# Antibody variants against restriction alleviation protein Lar

The target is restriction alleviation protein Lar, from Eubacteriales: MEIYEMIDLQDCPRCLGPSLLEEVDHGFYVTCMDCGCQSATFRYNNDEDKLEAAKKTAELWNTGKVIYTGYGD

The starting antibody Fv, with each chain numbered sequentially: VH: QVQLVQSGAEVKKPGASVKVSCKASGYRFKYYVIHWVRQAPGQGLEWMGYILPENGYTKYNEKFKGKATMTSDTSASTAYMELSSLRSDDTAVYYCARWPLLSLKSVYWGQGTTVTVSS VL: DIVMTQSPSTLSASVGDRVTITCKASQSAGRNLAWYQQKPGKAPKLLISDATSLQSGVPSRFSGSGSGTEFTLTISSLQPDDFATYFCQQNPGGRVTFGQGTKLEIK

This is the structural model for those sequences.
């Protein structure tokens, strides 16, 4: 399964920098590689839900729903 | 099995350049950042920067801008770090590593490459 | 950037001792802190992530605590294999800072 190839990410809604989808602890978030802002993390419980969690995360990012940059701001 | 295998030790003279390689296996190389970290003899770890192979985006620690150049070759699943204008205080072990930008849950280190700069 | 300061720089202890190593951050980092063990000639080994999360295969005598600006690594009963150098790490916004290290030596 190549989730990264099935997900389209817009550039950072804050600074237009490149975006990166990352998986941690059975969840996904998107972060900006330039300013460090990020989306909420969507978690999944089993492999069948993994792609949907990634898609939900990408939808938040692509509609501008950024929750932080805790660091680069 | 994620593995990062680095090129062998190098001995260089001041003023020369060196290019260290880091060959990745066991994962989709394109989609994960590779960090570079150095450790001078008897010293702590210094983060040098990272590269994302997918788009070539790099972020450097300011200390190493102009000294280090990070590149990658996705077709070879290999990241590179080049050091220019070497000085004796560039003598160190250089590591490549893979970890997510905002988490340290999946951390993998290369074995290190010793670069010795001496006249 | 965040400056990470470890204490002590060197710690002498005996097998069976309880030891504590402290890492202070110049700015709050939440729980975004990792602890590594490093032996001579080897790459660092991750022990703890997110301040308290023990990595798979790491003995339970290792524990981490803290949040914000002050974090501790505790070894509850030292074993011979634990004599090594220990580092803390933070990676806020993808920029990475390491503590200067604590060398744990046999007394």
């Amino acid at each position: 399964m190549e989730i990264y190839e099935m997900i389209d990410l817009q550039d950072c809604p804050r600074c237009l920098g490149p975006s990166l989808l990352e998986e941690v602890d059975h969840g996904f978030y998107v972060t900006c590689m330039d300013c460090g802002c990020q989306s909420a993390t969507f978690r999944y419980n089993n492999d069948e839900d993994k792609l949907e969690a990634a898609k939900k995360t990408a939808e938040l990012w692509n509609t501008g729903k950024v929750i932080y940059t805790g660091y680069g701001d | 099995q994620v593995q990062l295998v680095q090129s062998g030790a190098e001995v260089k003279k001041p003023g020369a350049s060196v290019k260290v390689s880091c060959k990745a296996s066991g994962y989709r190389f394109k989609y994960y950042v590779i960090h570079w970290v150095r450790q001078a003899p008897g010293q702590g770890l210094e983060w040098m920067g990272y590269i994302l192979p997918e788009n070539g985006y790099t972020k450097y620690n300011e200390k190493f801008k102009g000294k280090a150049t990070m590149t990658s070759d996705t077709s070879a699943s290999t990241a590179y770090m080049e050091l220019s204008s070497l000085r004796s205080d560039d003598t160190a072990v250089y590591y490549c590593a893979r970890w997510p930008l905002l988490s340290l849950k999946s951390v993998y280190w290369g074995q290190g490459t010793t670069v010795t700069v001496s006249s | 950037d965040i400056v990470m300061t470890q204490s002590p720089s060197t710690l002498s202890a005996s097998v069976g001792d309880r030891v504590t190593i402290t890492c202070k951050a110049s700015q709050s980092a939440g729980r975004n802190l990792a602890w590594y063990q490093q032996k001579p000639g080897k790459a660092p080994k991750l022990l703890i992530s997110d301040a308290t999360s023990l990595q798979s295969g790491v003995p339970s005598r290792f524990s981490g605590s803290g949040s914000g600006t002050e974090f501790t690594l505790t070894i509850s009963s030292l074993q011979p294999d634990d004599f090594a150098t220990y580092f803390c790490q933070q990676n806020p916004g993808g920029r990475v800072t390491f503590g200067q290290g604590t060398k744990l030596e046999i007394k």

All structures and binding changes here are computed predictions, not measurements.

## Around target M33

Is predicted binding better, worse or the same with N to S at heavy position 55, P to S at light 92 and G to H at light 94?

Better, and this becomes the working design. Light G94 has no steady contact, whereas H94 packs against target T31, M33 and G36 and hydrogen-bonds to T31 and the C32 backbone. That plausibly explains the gain, though no mutation is tested alone. Light 92 loses its contact with target Y71, and heavy 55 makes no lasting contact either way.

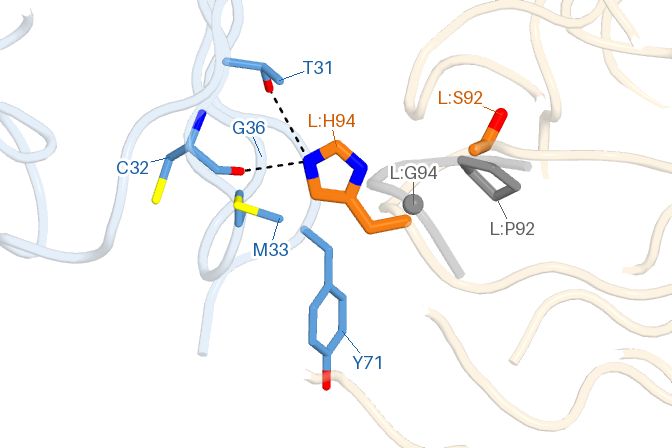
Light G to H at 94 and P to S at 92 near target T31, M33 and Y71, with old side chains gray, new ones orange and the target blue. In every panel, a dashed line is a polar contact in that particular model; a bond that most other predictions lack is treated as absent in the text.

Do L to V at heavy position 52, Y to N at heavy 57 and G to R at light 93 weaken or strengthen binding?

They weaken it greatly in the prediction, so the working design stands. The variant has no reliable pose, but its shorter heavy-chain residues may uncover a hydrophobic patch: L52 normally covers target L20 and M33, while Y57 covers target P18 and M33 and hydrogen-bonds to D34.

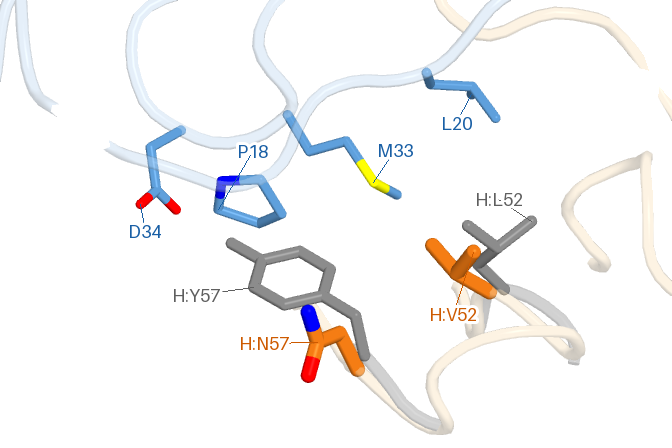
Heavy Y to N at 57 and L to V at 52, overlaid on the earlier pose beside target P18, L20, M33 and D34.

True or false: Y to L at heavy position 32 and K to Y at heavy 59 cost some binding.

True, and the predicted loss is large. In the working design, heavy Y32 packs against and hydrogen-bonds to target Y4, and heavy K59 bonds to the target M33 backbone. The variant cannot be placed confidently, leaving the cause unclear.

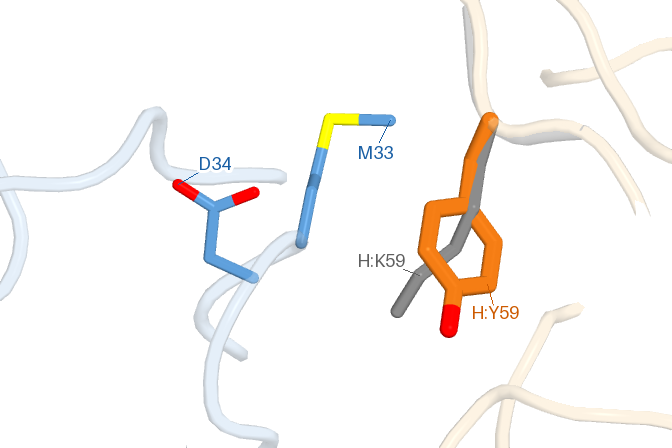
Heavy K to Y at 59, overlaid on the earlier pose near target M33 and D34.

## The target's strands and neighboring loops

Is a design with Y to H at heavy position 32, L to F at heavy 101 and K to S at heavy 105 better, worse or the same?

About the same in predicted binding, and it is not kept. Heavy F101 loses packing against target E22 but retains the backbone hydrogen bond to it and still covers L20, T31 and M33. Heavy H32 only grazes target Y4, and heavy S105 gives up a salt bridge to target D25. Those contacts may be dispensable, or offset by changes such as heavy Y31 now packing against target E5.

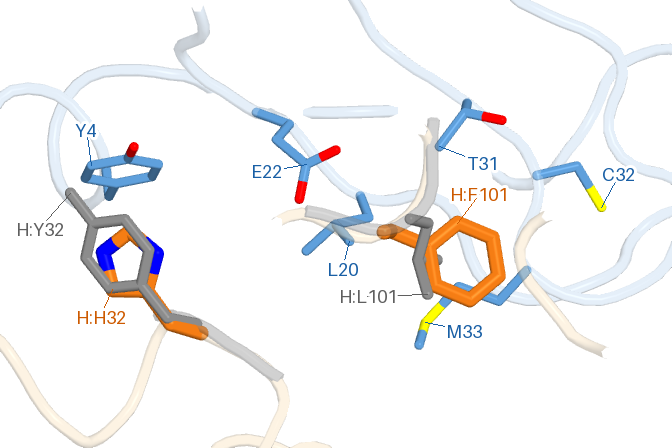
Heavy L to F at 101 and Y to H at 32 with target Y4, L20, E22 and M33.

Does binding weaken or strengthen with Y to M at heavy position 50 and Y to I at heavy 57?

It is predicted to weaken. Heavy I57 still covers target P18 and M33, but heavy M50 scarcely reaches M33. The tyrosines' hydrogen bonds to the target M33 backbone and D34 disappear, and a new salt bridge from heavy K59 to D34 apparently cannot compensate.

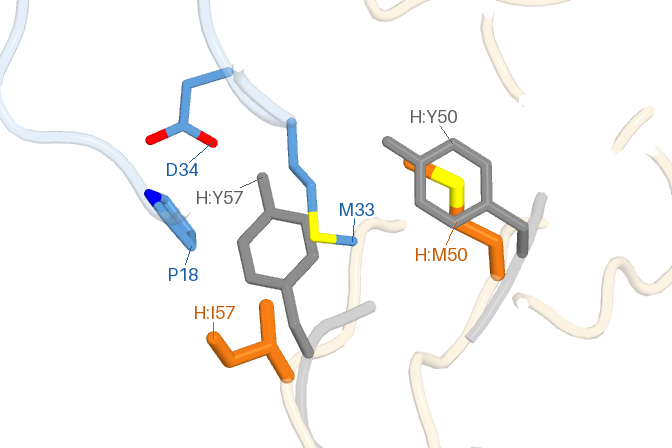
Heavy Y to I at 57 and Y to M at 50 beside target P18, M33 and D34.

True or false: V to T at heavy position 33 and H to N at light 94 reduce binding.

True, modelled binding falls. Light N94 trades histidine's contacts across target T31, C32, M33 and G36 for contact with D34, and heavy K59 loses its bond to the M33 backbone. Heavy 33 stays marginal, so the lost ring is the likelier cause.

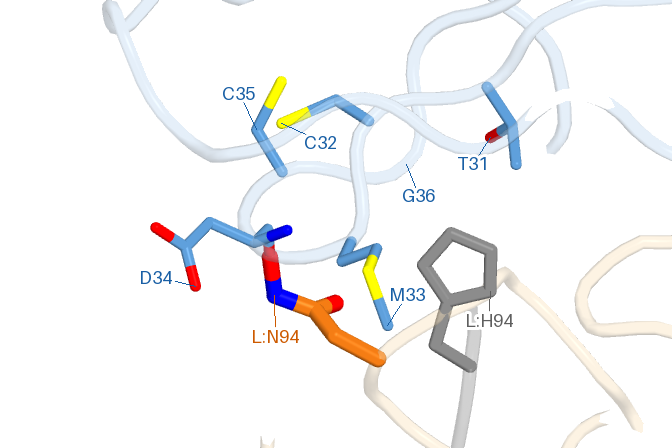
Light H to N at 94 beside target T31 through G36.

Do K to S at heavy position 59 and L to I at heavy 102 leave binding better, worse or the same?

Far worse by prediction, with no trustworthy pose. Serine is probably too short to reach the target M33 backbone as lysine does. Isoleucine branches near its backbone and may fit poorly where heavy L102 meets target Y29, T31 and Q38.

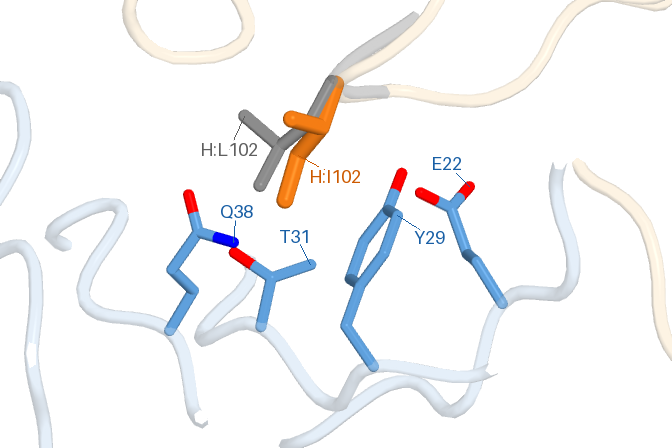
Heavy L to I at 102, overlaid on the earlier pose near target Y29, T31 and Q38.

Do V to L at heavy position 33, K to R at heavy 59 and L to I at heavy 102 weaken or strengthen binding?

They weaken computed binding. Heavy L33 gains packing against target L20, and heavy R59 swaps the M33 backbone bond for a salt bridge to target D34. However, heavy I102 loses target Q38 and the backbone hydrogen bond to Y29, while heavy Y50 loses its bond to target M33. Both I102 designs also mutate heavy 59, so the effects cannot be separated.

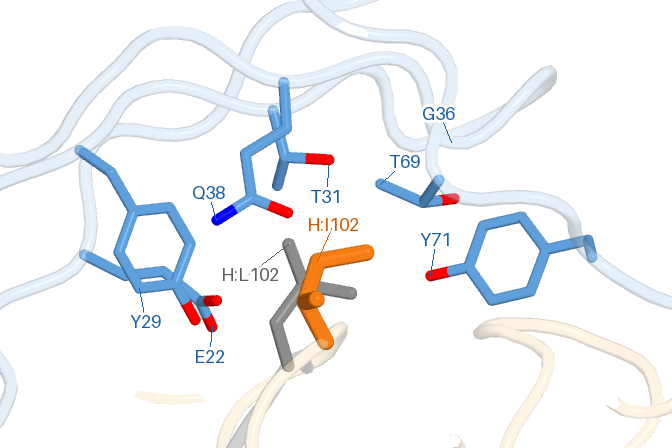
Heavy L to I at 102 among target Y29, T31, Q38 and Y71.

## The target's helix and the D25 loop

True or false: Y to D at heavy position 31 and Y to F at heavy 50 sacrifice some binding.

True, a loss is predicted. Both positions keep their packing but lose hydrogen bonds, heavy 31 to target E5 and heavy 50 to the target M33 backbone. Aspartate also brings negative charge toward acidic target E2 and E5, which may repel it, and heavy R28 loses its salt bridge to E2.

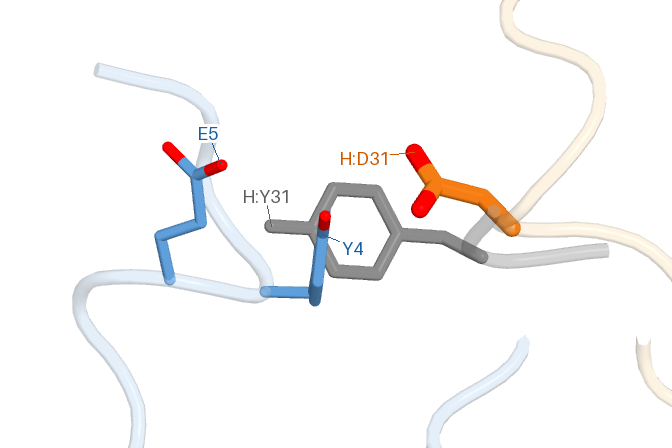
Heavy Y to D at 31 beside target Y4 and E5.

Is binding better, worse or the same with K to H at heavy position 105 and S to E at heavy 106?

Better in the prediction, and both mutations enter the working design. Heavy H105 still rests against target V24 and D25, replacing lysine's salt bridge with a hydrogen bond to the D25 backbone. Heavy 106 has no steady contact before or after, so the contacts do not clearly explain the gain.

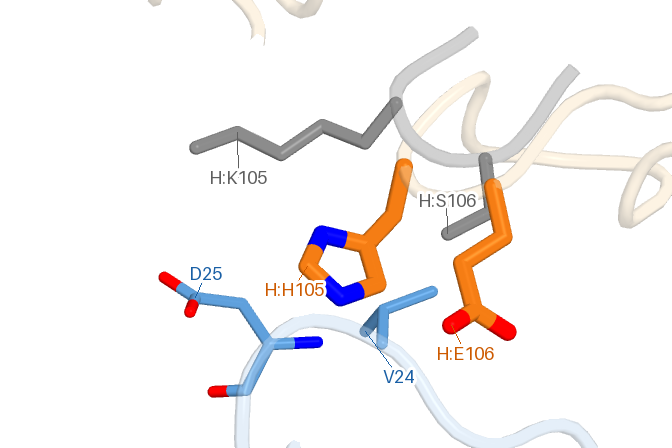
Heavy K to H at 105 and S to E at 106 near target V24 and D25.

## From the central patch to the target's tail

Does binding weaken or strengthen with V to I at heavy position 33 and L to H at both heavy 101 and 102?

It is expected to weaken. Heavy I33 adds packing, and the histidines add hydrogen bonds to target T31 and the M33 backbone. Yet heavy 101 stops packing against target L20 and E22, and heavy 102 loses its bond to target Y29. Burying polar rings here may cost more than their bonds repay.

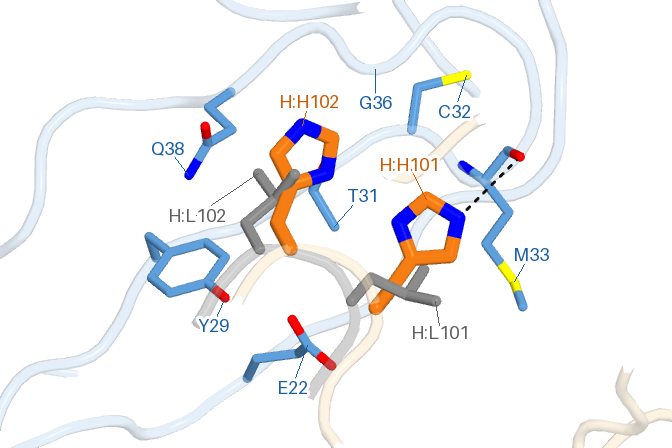
Heavy L to H at 101 and 102 with target E22, Y29, T31 and M33.

True or false: Y to F at heavy position 31, L to F at heavy 102 and H to Y at light 94 cost binding.

True, predicted binding drops. Heavy F31 still packs against target Y4 and E5, and light Y94 extends beyond target G36 to D34, C35 and Y71. But heavy 102, Y32 and K59 lose hydrogen bonds to target Y29, Y4 and the D34 backbone, respectively. The larger rings may disturb the surrounding fit.

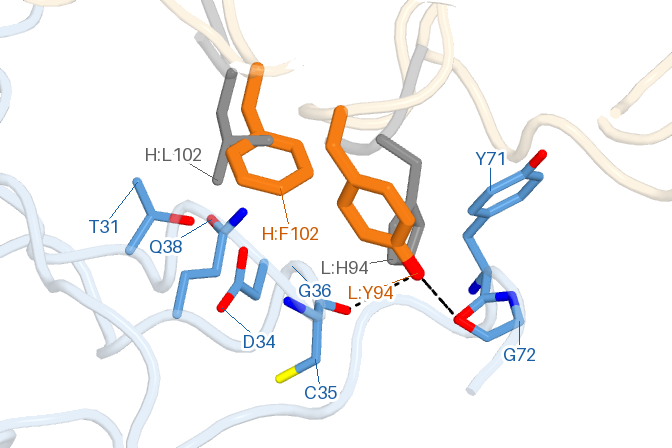
Light H to Y at 94 and heavy L to F at 102 near target C35, G36, Q38 and Y71.

Is a design with Y to N at heavy position 57, H to K at heavy 105 and G to L at light 93 better, worse or the same?

Far worse in predicted binding, and the pose shifts. Heavy N57 only brushes target P18 and M33 and loses the D34 bond. Heavy K105 loses target D25, and light L93 adds little contact. Both N57 designs fare badly, suggesting the tyrosine matters, but both also replace light G93.

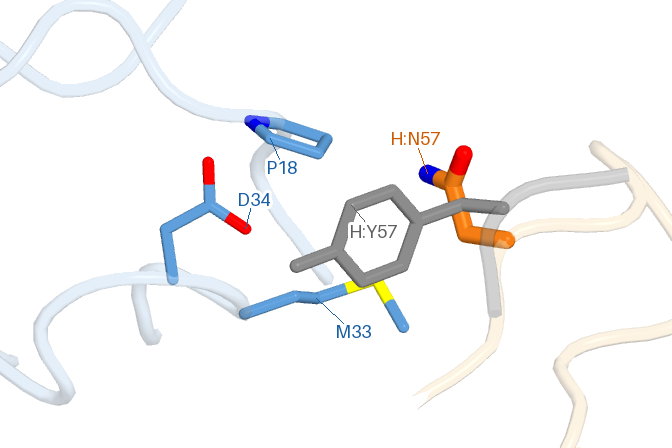
Heavy Y to N at 57 beside target P18, M33 and D34.

Do Y to H at heavy position 32, H to K at heavy 105 and S to P at light 92 weaken or strengthen binding?

They strengthen modelled binding and join the working design. Heavy H32 loosens contact with target Y4, heavy K105 keeps only target V24, and light P92 has no steady contact. The gain may therefore be indirect, at the target's tail: heavy K59 forms a salt bridge with D73, light N32 meets Y71, and light H94 reaches G72.

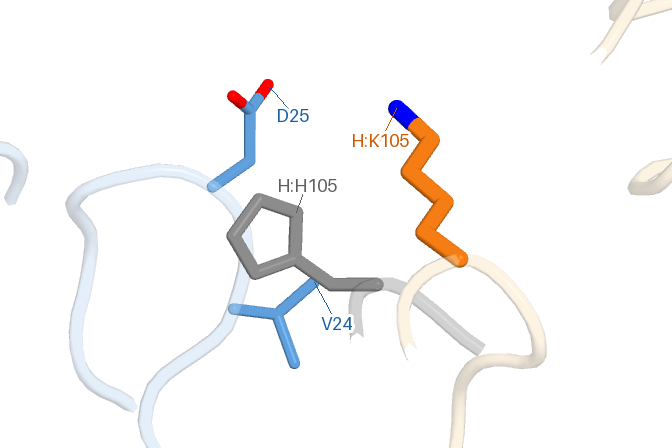
Heavy H to K at 105 near target V24 and D25.

True or false: V to Y at heavy position 33, K to Q at heavy 105 and H to F at light 94 reduce binding.

True, predicted binding falls sharply, and no dependable pose emerges. Tyrosine may crowd target L20 and M33, which heavy V33 just reaches. Phenylalanine also removes histidine's polarity beside target G36, Y71 and G72. Either explanation is tentative.

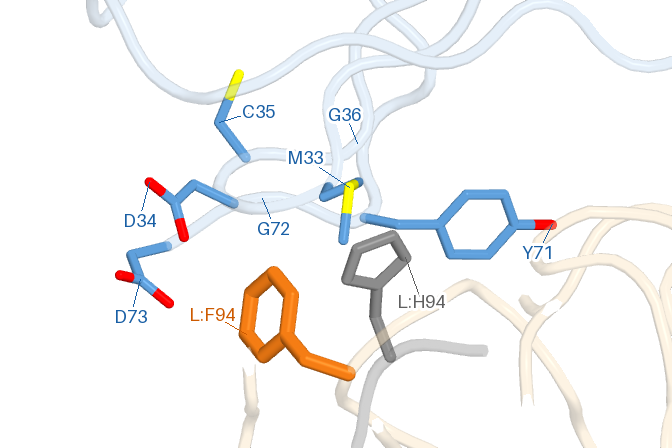
Light H to F at 94 with target M33, G36, Y71 and G72.

## The whole interface

The best design overall is: VH: QVQLVQSGAEVKKPGASVKVSCKASGYRFKYHVIHWVRQAPGQGLEWMGYILPESGYTKYNEKFKGKATMTSDTSASTAYMELSSLRSDDTAVYYCARWPLLSLKEVYWGQGTTVTVSS VL: DIVMTQSPSTLSASVGDRVTITCKASQSAGRNLAWYQQKPGKAPKLLISDATSLQSGVPSRFSGSGSGTEFTLTISSLQPDDFATYFCQQNPGHRVTFGQGTKLEIK

Its predicted binding is far better than the starting design's, with a confidently modelled interface. It carries Y to H at heavy 32, N to S at heavy 55, S to E at heavy 106 and G to H at light 94.

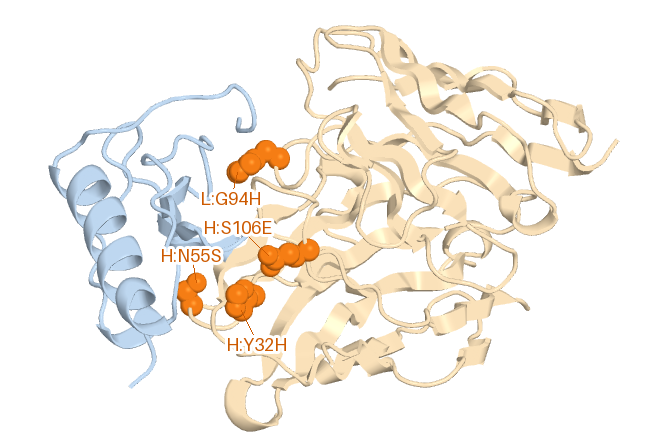
The final complex, with the target pale blue, the binder pale orange and side chains that differ from the start as orange spheres.

The predictions favor hydrophobic cover around target L20 and M33, edged with hydrogen bonds. Heavy L52 and L101 supply the cover, with phenylalanine apparently tolerated at 101, while heavy Y50 and Y57 provide both packing and bonding. Leucine at heavy 102 suits target Y29, T31 and Q38, and histidine is the favored residue tried at light 94.

At the edges, they favor positive charge facing target acids: heavy R28 at E2 and E5, and heavy K59 and light R95 at D73. Heavy Y31 bonds to target E5, and heavy E106 to the target D25 backbone. Heavy 32 and 105 appear more permissive.

Because mutations come in groups, the cautions are inferences. The predictions disfavor removing the tyrosines at heavy 50 and 57, replacing heavy K59, heavy L102 or light G93, and placing an acid at heavy 31, a bulky ring at heavy 33 or a polar ring at heavy 101.